# Designing a nanobody against NreC

A phenylalanine sits on a loop between helices of NreC, an oxygen regulatory protein from Bacillota, flanked by leucines and near several charged side chains. This is the site for our 122-residue nanobody. All structures and binding effects here are model predictions, and experiments could tell a different story.

Target: MLFDPGVTVKIVKAFNSINNEKQDKVEKDNDKLELLTAREKEVAKLIATGKSNKEICNLLFLTEGTVKNYVTRILEKLELNSRTELAVFISKGDI

Starting nanobody: QVQLVESGGGVVQAGGSLRLSCAASGSSISLYNTAWYRQAPGNVRRLVAAISAVDGATNYEDSVRGRFTISRDNAENTVSLQMNSLKPEDTAIYYCNVKRWDERRGPILDSWGQGTQVTVSS

Predicted structure:
Amino acid sequence: MLFDPGVTVKIVKAFNSINNEKQDKVEKDNDKLELLTAREKEVAKLIATGKSNKEICNLLFLTEGTVKNYVTRILEKLELNSRTELAVFISKGDI
Amino acid sequence: QVQLVESGGGVVQAGGSLRLSCAASGSSISLYNTAWYRQAPGNVRRLVAAISAVDGATNYEDSVRGRFTISRDNAENTVSLQMNSLKPEDTAIYYCNVKRWDERRGPILDSWGQGTQVTVSS
């Protein structure tokens, strides 16, 4: 039977707390995305789709050095530590 | 489909200037990252200059920086390459290339013009 009101209230409170924390994180992450220039967003999206630096160079007409600099700046602005974290972050963002 | 026609090539003496034009039809040039490439006889095609669709940022190969200027004119639907202080080593066929990429579909356009010959005599 699923009619223990005390358990139901705890489950609902935990669910709401988890949802509120996830919503706050998404809004904070979207605020960080606004720190990116249009070109930086373009590079970040390509990384999220699995493009290599060479592929990015070809698609955007950039040098490998320039792409590396973009990746460094994007990681700094988003407070991320790796290309993998960036790919995950962008895959969940709205850009 | 976008189609590209290069013009403005010709023969010029060293130290001279030329302006190349890449005219687009079938689509707005403003939607594409646009570049000029050049190919000297017996060599691979190499990037010369590019202009970004999203913010108009430009980049140049080192040997042309300060001498060449890429610009976009949305009203005329063209991208131009102003080439000043030309040298014999600038002699090549110059090609216009546009690229566009979509995160859901991947590369959706990679289109080239026919090329225009630039010859710089000493």
């Amino acid at each position: 039977m699923l009619f223990d009101p005390g358990v139901t209230v705890k489950i609902v409170k935990a669910f709401n707390s988890i949802n509120n924390e996830k919503q706050d994180k998404v809004e904070k992450d979207n605020d960080k995305l606004e720190l990116l220039t249009a070109r930086e967003k373009e590079v970040a999206k390509l990384i999220a789709t699995g493009k290599s630096n060479k592929e990015i160079c070809n698609l955007l007409f950039l040098t490998e050095g320039t792409v590396k600099n973009y990746v460094t700046r994007i990681l700094e602005k988003l407070e991320l530590n790796s290309r993998t974290e960036l790919a995950v972050f962008i895959s969940k963002g709205d850009i | 489909q976008v189609q590209l026609v290069e013009s403005g090539g010709g023969v010029v003496q060293a130290g001279g200037s030329l302006r190349l034009s890449c005219a687009a039809s079938g689509s707005s040039i403003s939607l594409y990252n646009t570049a000029w490439y050049r190919q000297a006889p017996g060599n691979v095609r190499r990037l010369v200059a590019a202009i970004s669709a999203v913010d108009g940022a430009t980049n140049y190969e080192d040997s042309v920086r300060g001498r060449f200027t890429i610009s976009r004119d949305n009203a005329e639907n063209t991208v131009s390459l102003q080439m000043n202080s030309l040298k014999p080593e600038d002699t090549a066929i110059y090609y216009c290339n546009v690229k566009r990429w979509d995160e859901r579909r991947g590369p959706i356009l990679d289109s080239w013009g026919q090329g225009t010959q630039v010859t710089v005599s000493s």

Numbering runs sequentially along each chain, with no antibody scheme. The phenylalanine is the target's F61, initially surrounded by the binder's N33, A35, Y37, L47, A50, N97 and K99. Mutations are always in the binder, and each design is compared with the working design, the best so far.

Design 1. Following N97Q/W101L, how does the binder compare with the start? Prediction: it binds better. In CDR3, Q97 rests against the target's F61, as N97 did. W101 spanned the target's K45, L46, T49 and L59, while the smaller leucine keeps only L46 and L59. The binder's K99 gains hydrogen bonds to the backbone and side chain of the target's N58. Less bulk may let CDR3 settle differently, though either mutation could be responsible. This becomes the working design.

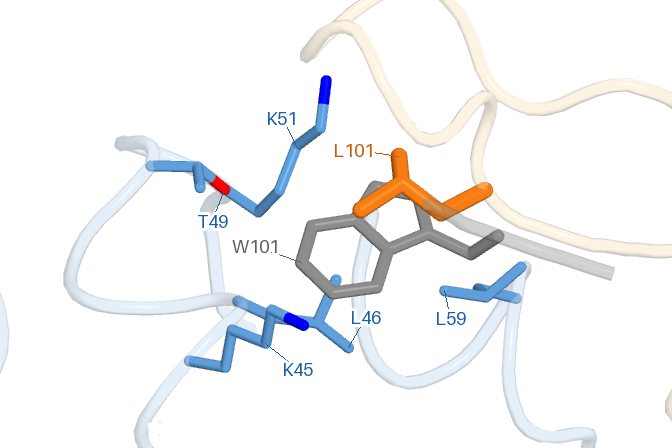
W101L, with the old side chain in gray, the new in orange, and the target's K45, L46, T49, K51 and L59 in blue. The close-ups each come from a single predicted structure, whose polar contacts are dashed; only those that persist from model to model count as bonds in the text.

Design 2. Weaker or stronger: the binder with V54L/K99H? Prediction: much weaker, with no reliable binding pose. V54 in CDR2 lay against the target's A38 and E42, where leucine needs more room. Histidine is shorter than lysine and usually uncharged, so it may fail to reproduce K99's bonds to the target's N58. We keep design 1.

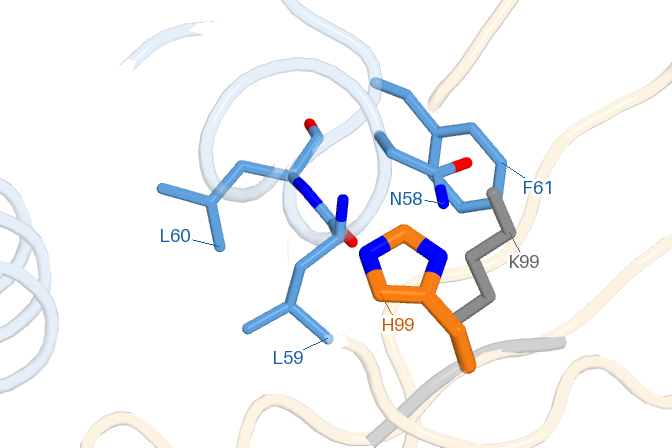
K99H overlaid on the earlier pose, beside the target's N58, L59, L60 and F61.

Design 3. What is the verdict on K99R/L101F/R105Y/I108V: tighter, looser or the same? Prediction: far looser. K99, L101 and I108 all touched the target's L59, while R105 had no lasting partner. Reshaping so much of CDR3 around that leucine may spoil the fit, but no convincing complex emerges to show how. All four are dropped.

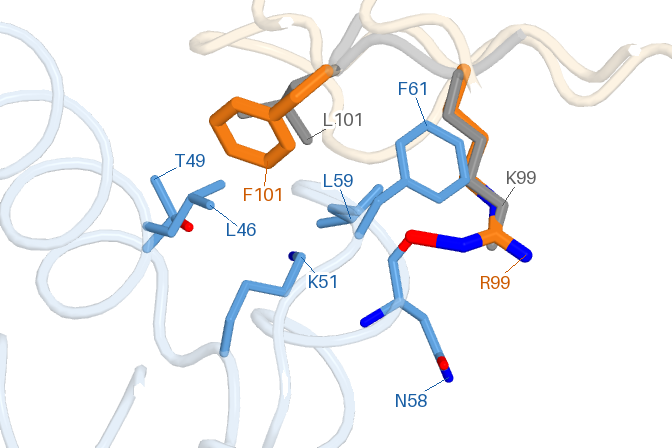
K99R and L101F with the target's L46, T49, K51, N58, L59 and F61.

Design 4. How does binding compare after N33L/A50K? Prediction: it is much worse, and the placement becomes uncertain. N33 in CDR1 touched the target's F61 and hydrogen-bonded to the backbone of its L59, a bond leucine's side chain cannot make. In CDR2, A50K puts a long, charged chain where a methyl group met the F61 ring. Design 1 stays.

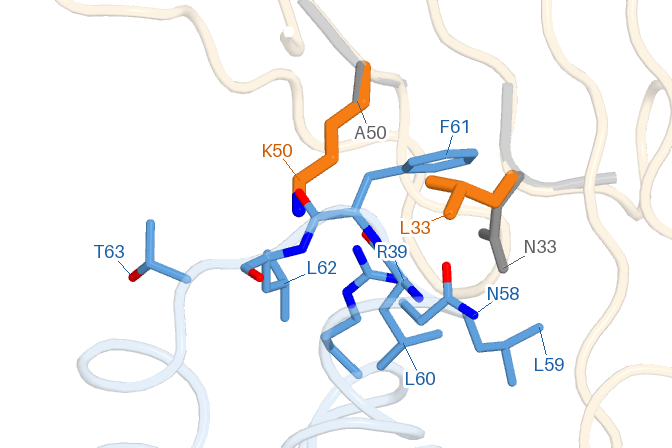
N33L and A50K on the earlier pose, near the target's R39, L59 and F61.

Design 5. Is the binder weaker or stronger with A35S/S52K? Prediction: far weaker, without a dependable pose. A35 in CDR1 gave the target's F61 a small nonpolar surface, which serine makes more polar. S52 in CDR2 hydrogen-bonded to the target's R39, and lysine there would bring like charges together. Neither is kept.

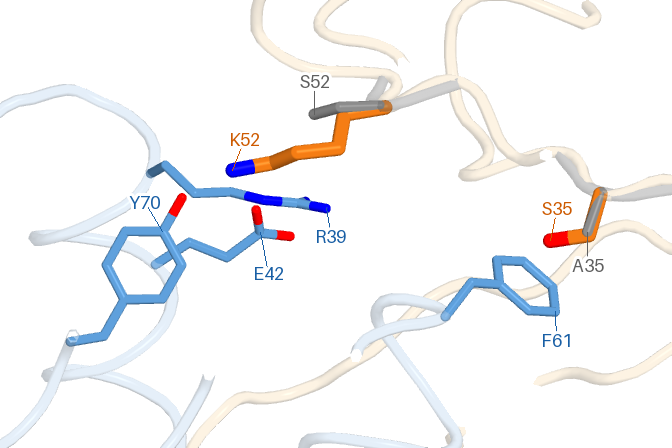
S52K and A35S set on the earlier pose, with the target's R39, E42, F61 and Y70.

Design 6. Tighter, looser or the same with N33Q/N59H? Prediction: much looser. Both asparagines bonded to the target's backbone, the binder's N33 at L59 and its N59, in CDR2, at F61. Glutamine and histidine can also form hydrogen bonds, but their geometry differs, and backbone partners have little freedom to follow. That may be why no clear pose appears. We stay with design 1.

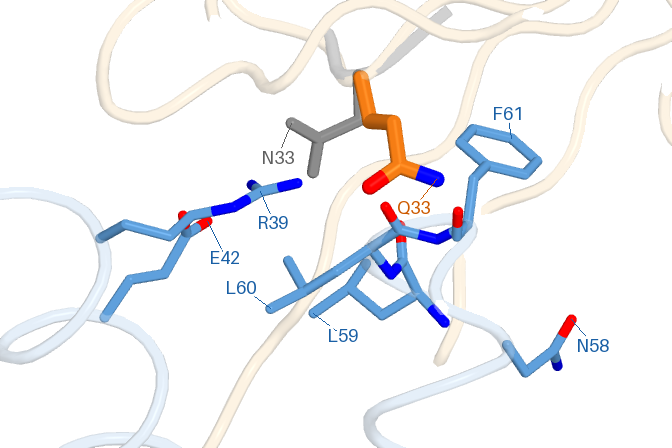
N33Q superimposed on the earlier pose, near the target's R39, L59, L60 and F61.

Design 7. Following A50L/I108T, how does the binder fare? Prediction: it binds far worse, and its position is unresolved. A50 contacted the target's F61, and I108 its L59. Threonine brings a hydroxyl to a greasy contact. Leucine, like lysine before it, is much larger than A50, hinting that space beside the ring is scarce. Both are discarded.

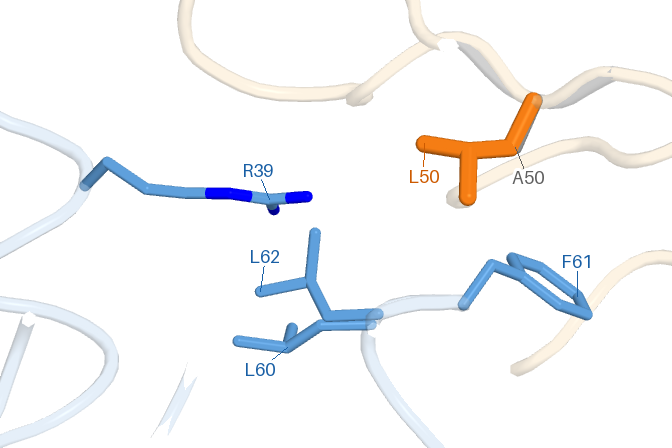
A50L in the earlier pose, with the target's R39, L60, F61 and L62.

Design 8. Weaker or stronger with A35S/I108L? Prediction: much weaker, with no trustworthy pose. These look like mild changes, adding an oxygen beside the target's F61 and moving a branch beside its L59. Serine may be a poor neighbor for the ring, but A35S has not been tried alone, and the earlier contacts do not explain so large a drop. Design 1 stands.

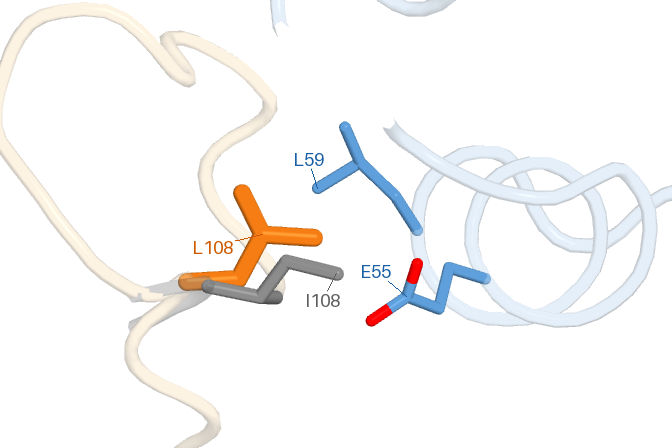
I108L placed on the earlier pose, next to the target's E55 and L59.

Design 9. What is the verdict on S52L/K99F? Prediction: far looser. Both mutations replace hydrogen-bonding side chains with hydrocarbon, giving up S52's link to the target's R39 and K99's links to its N58. The bulkier shapes may also fit badly, though the model offers no firm arrangement to inspect. We carry neither forward.

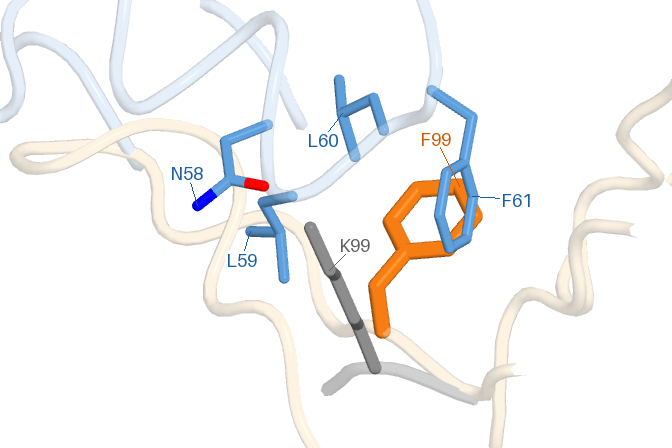
K99F mapped onto the earlier pose, with the target's N58, L59, L60 and F61.

Design 10. How does the binder compare after A35T/V54T? Prediction: it binds much worse and finds no settled position. Threonine nearly matches the shape of V54, which touched the target's A38 and E42. At position 35 it adds both bulk and polarity against the target's F61, which seems the likelier problem, though the pair cannot be separated. Design 1 remains.

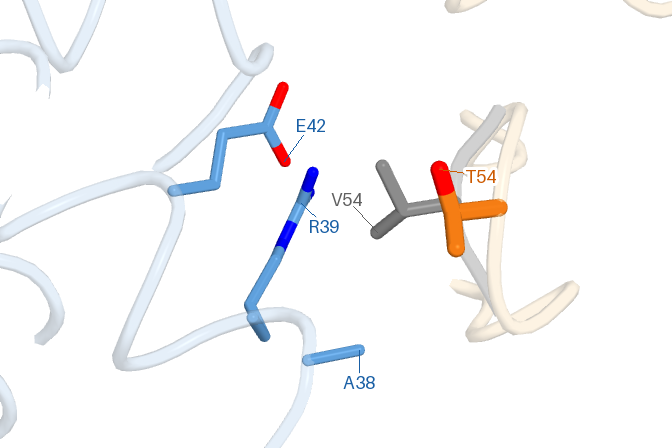
V54T on the earlier pose, beside the target's A38, R39 and E42.

Design 11. Does G106T/P107K make binding weaker or stronger? Prediction: stronger. T106 only grazes the target's K51, as glycine did, and neither residue at 107 holds a lasting contact. The gain appears next door, where the backbone of the binder's R105 now hydrogen-bonds to K51. Glycine and proline strongly influence loop shape, so replacing them plausibly repositions this part of CDR3. This is the new working design.

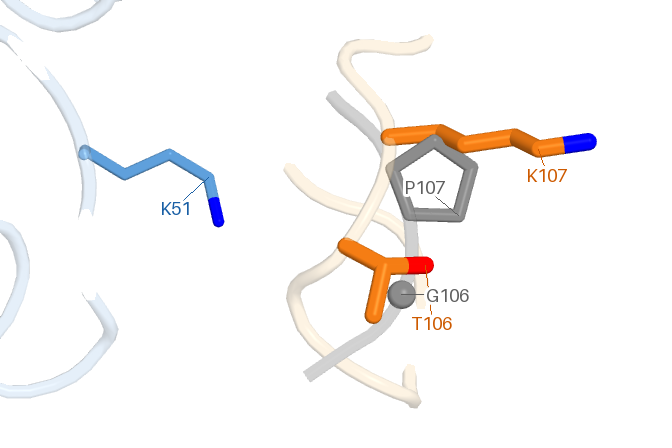
G106T and P107K with the target's K51.

Design 12. Tighter, looser or the same with S28P/S52G/A57D/D110S? Prediction: tighter. G52 gives up serine's hydrogen bond and only brushes the target's R39. Nearby in CDR2, D57 now lies against R39, which alanine hardly reached. A negative side chain suits that arginine, and glycine may leave it room. Positions 28 and 110 have no consistent target contact before or after. All four pass into the working design, with the credit shared.

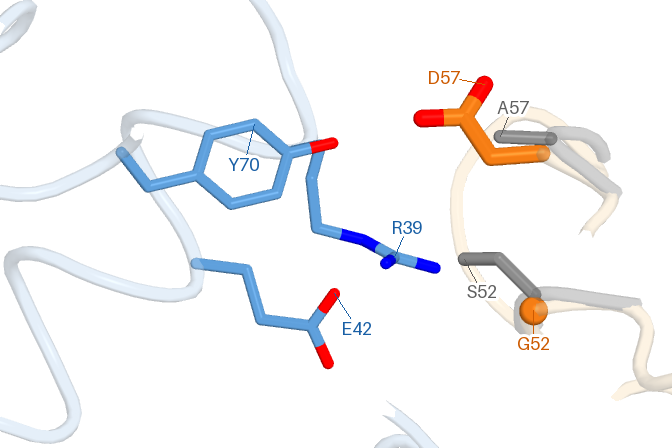
S52G and A57D with the target's R39, E42 and Y70.

Design 13. Following K99R/I108V, how does binding compare with design 12? Prediction: it is worse. R99 preserves lysine's hydrogen bonds to the target's N58 and its contact with F61, but loses L59. The shorter V108 keeps L59 and loses N58, and the binder's Q97 comes away from F61. With the hydrogen bonds intact, poorer packing is the likely cost. We keep design 12.

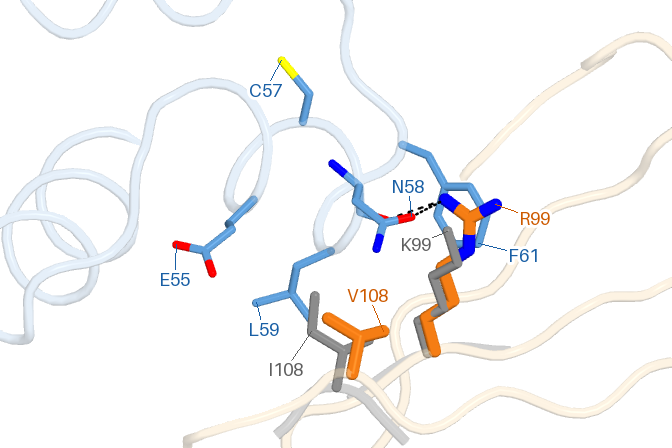
K99R and I108V with the target's E55, C57, N58, L59 and F61.

Design 14. Weaker or stronger: the binder with T34I/A35P? Prediction: far weaker, with no credible pose. T34 in CDR1 skimmed the target's F61, while A35 sat against it. Proline removes a backbone NH and tends to disrupt strands, so it could distort the surface holding the ring. Both mutations are left behind.

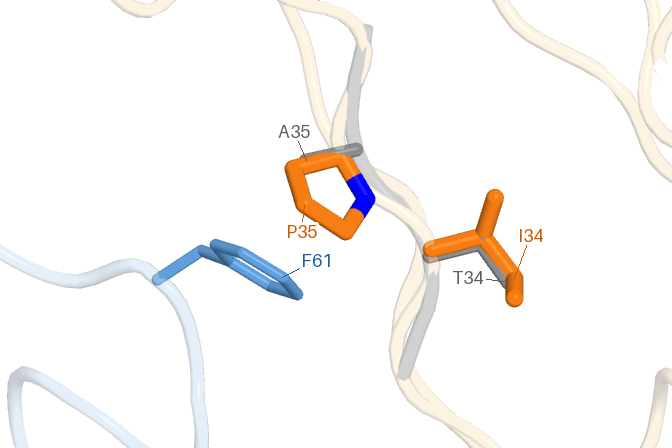
A35P and T34I overlaid on the earlier pose, by the target's F61.

Design 15. What is the verdict on N33A/D55Q/R105S/I108T? Prediction: much looser, and the pose is in doubt. Alanine cannot supply N33's hydrogen bond to the target's L59 backbone, and offers less surface to L60 and F61. D55 touched the target's A38, and I108 its N58 and L59. R105 bonded to K51 through its backbone, which serine could in principle retain. No single culprit can be named, and design 12 stays.

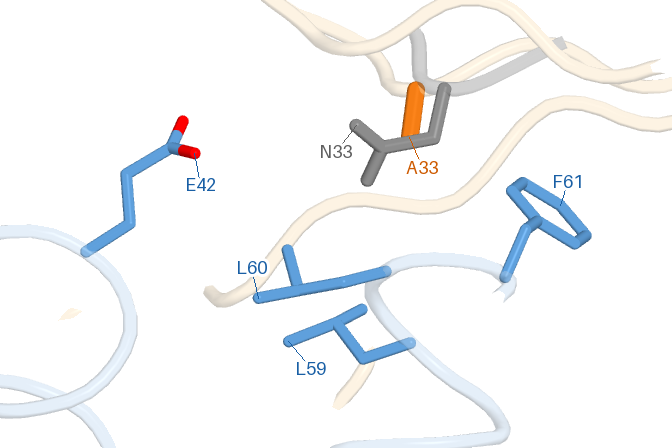
N33A with the target's E42, L59, L60 and F61.

Design 16. How does the binder compare following R100F/R105I? Prediction: it binds far worse. R100 just reached the target's L59, and F100 finds no stable partner. I105 trades the backbone bond to K51 for packing on the target's K45, L46 and T49. The binder's N33 leaves the L59 backbone for hydrogen bonds to R39 and E42, and its D55 bonds to the A38 backbone. Its V54 loses the target's E42, and I108 loses N58. The interface seems to shift, with the new contacts failing to repay the old. Neither mutation is kept.

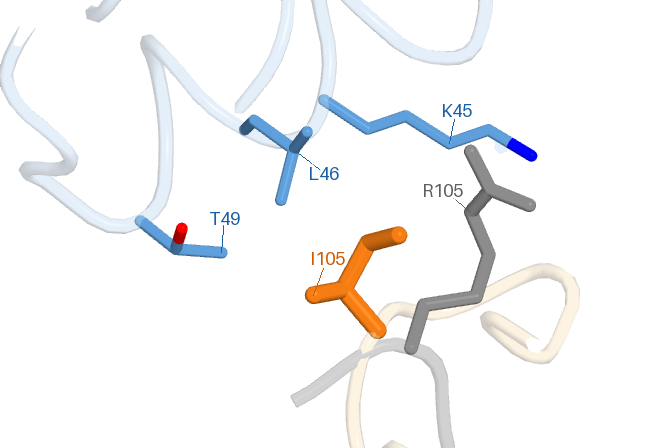
R105I, with the old binder laid onto the new pose, beside the target's K45, L46 and T49.

The best overall is design 12, carrying S28P/S52G/A57D/N97Q/W101L/G106T/P107K/D110S. It is predicted to bind far better than the start, with moderate confidence in the modelled interface.

Final nanobody: QVQLVESGGGVVQAGGSLRLSCAASGSPISLYNTAWYRQAPGNVRRLVAAIGAVDGDTNYEDSVRGRFTISRDNAENTVSLQMNSLKPEDTAIYYCQVKRLDERRTKILSSWGQGTQVTVSS

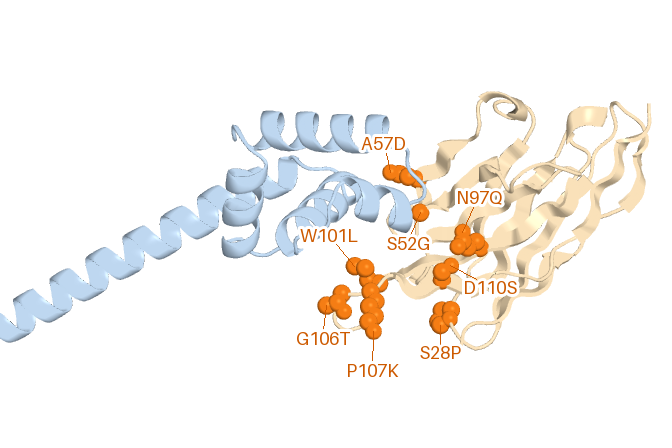
The final complex, with the target in pale blue, the binder in pale orange, and side chains changed from the start as orange spheres.

So what does NreC want from a binder? Mutations always came in groups, so preferences at single positions are inferences. The predictions favor a close fit around the target's F61, made from small A35 and A50, aromatic Y37, and Q97. Around it, they favor asparagines at binder positions 33 and 59 to bond with the target's backbone, lysine at 99 to engage N58, and aliphatic L101 and I108 against L59.

At the edges, the predictions favor V54 against the target's E42, an acidic D57 with a small residue at 52 near its R39, and a CDR3 shape that presents the R105 backbone to K51. They argue against bulk or added polarity at 35 and 50, large side chains at 52, and even conservative swaps at 33, 99 and 108. Extra hydrophobic contact with the target's K45 and T49 does not appear worth disturbing that arrangement.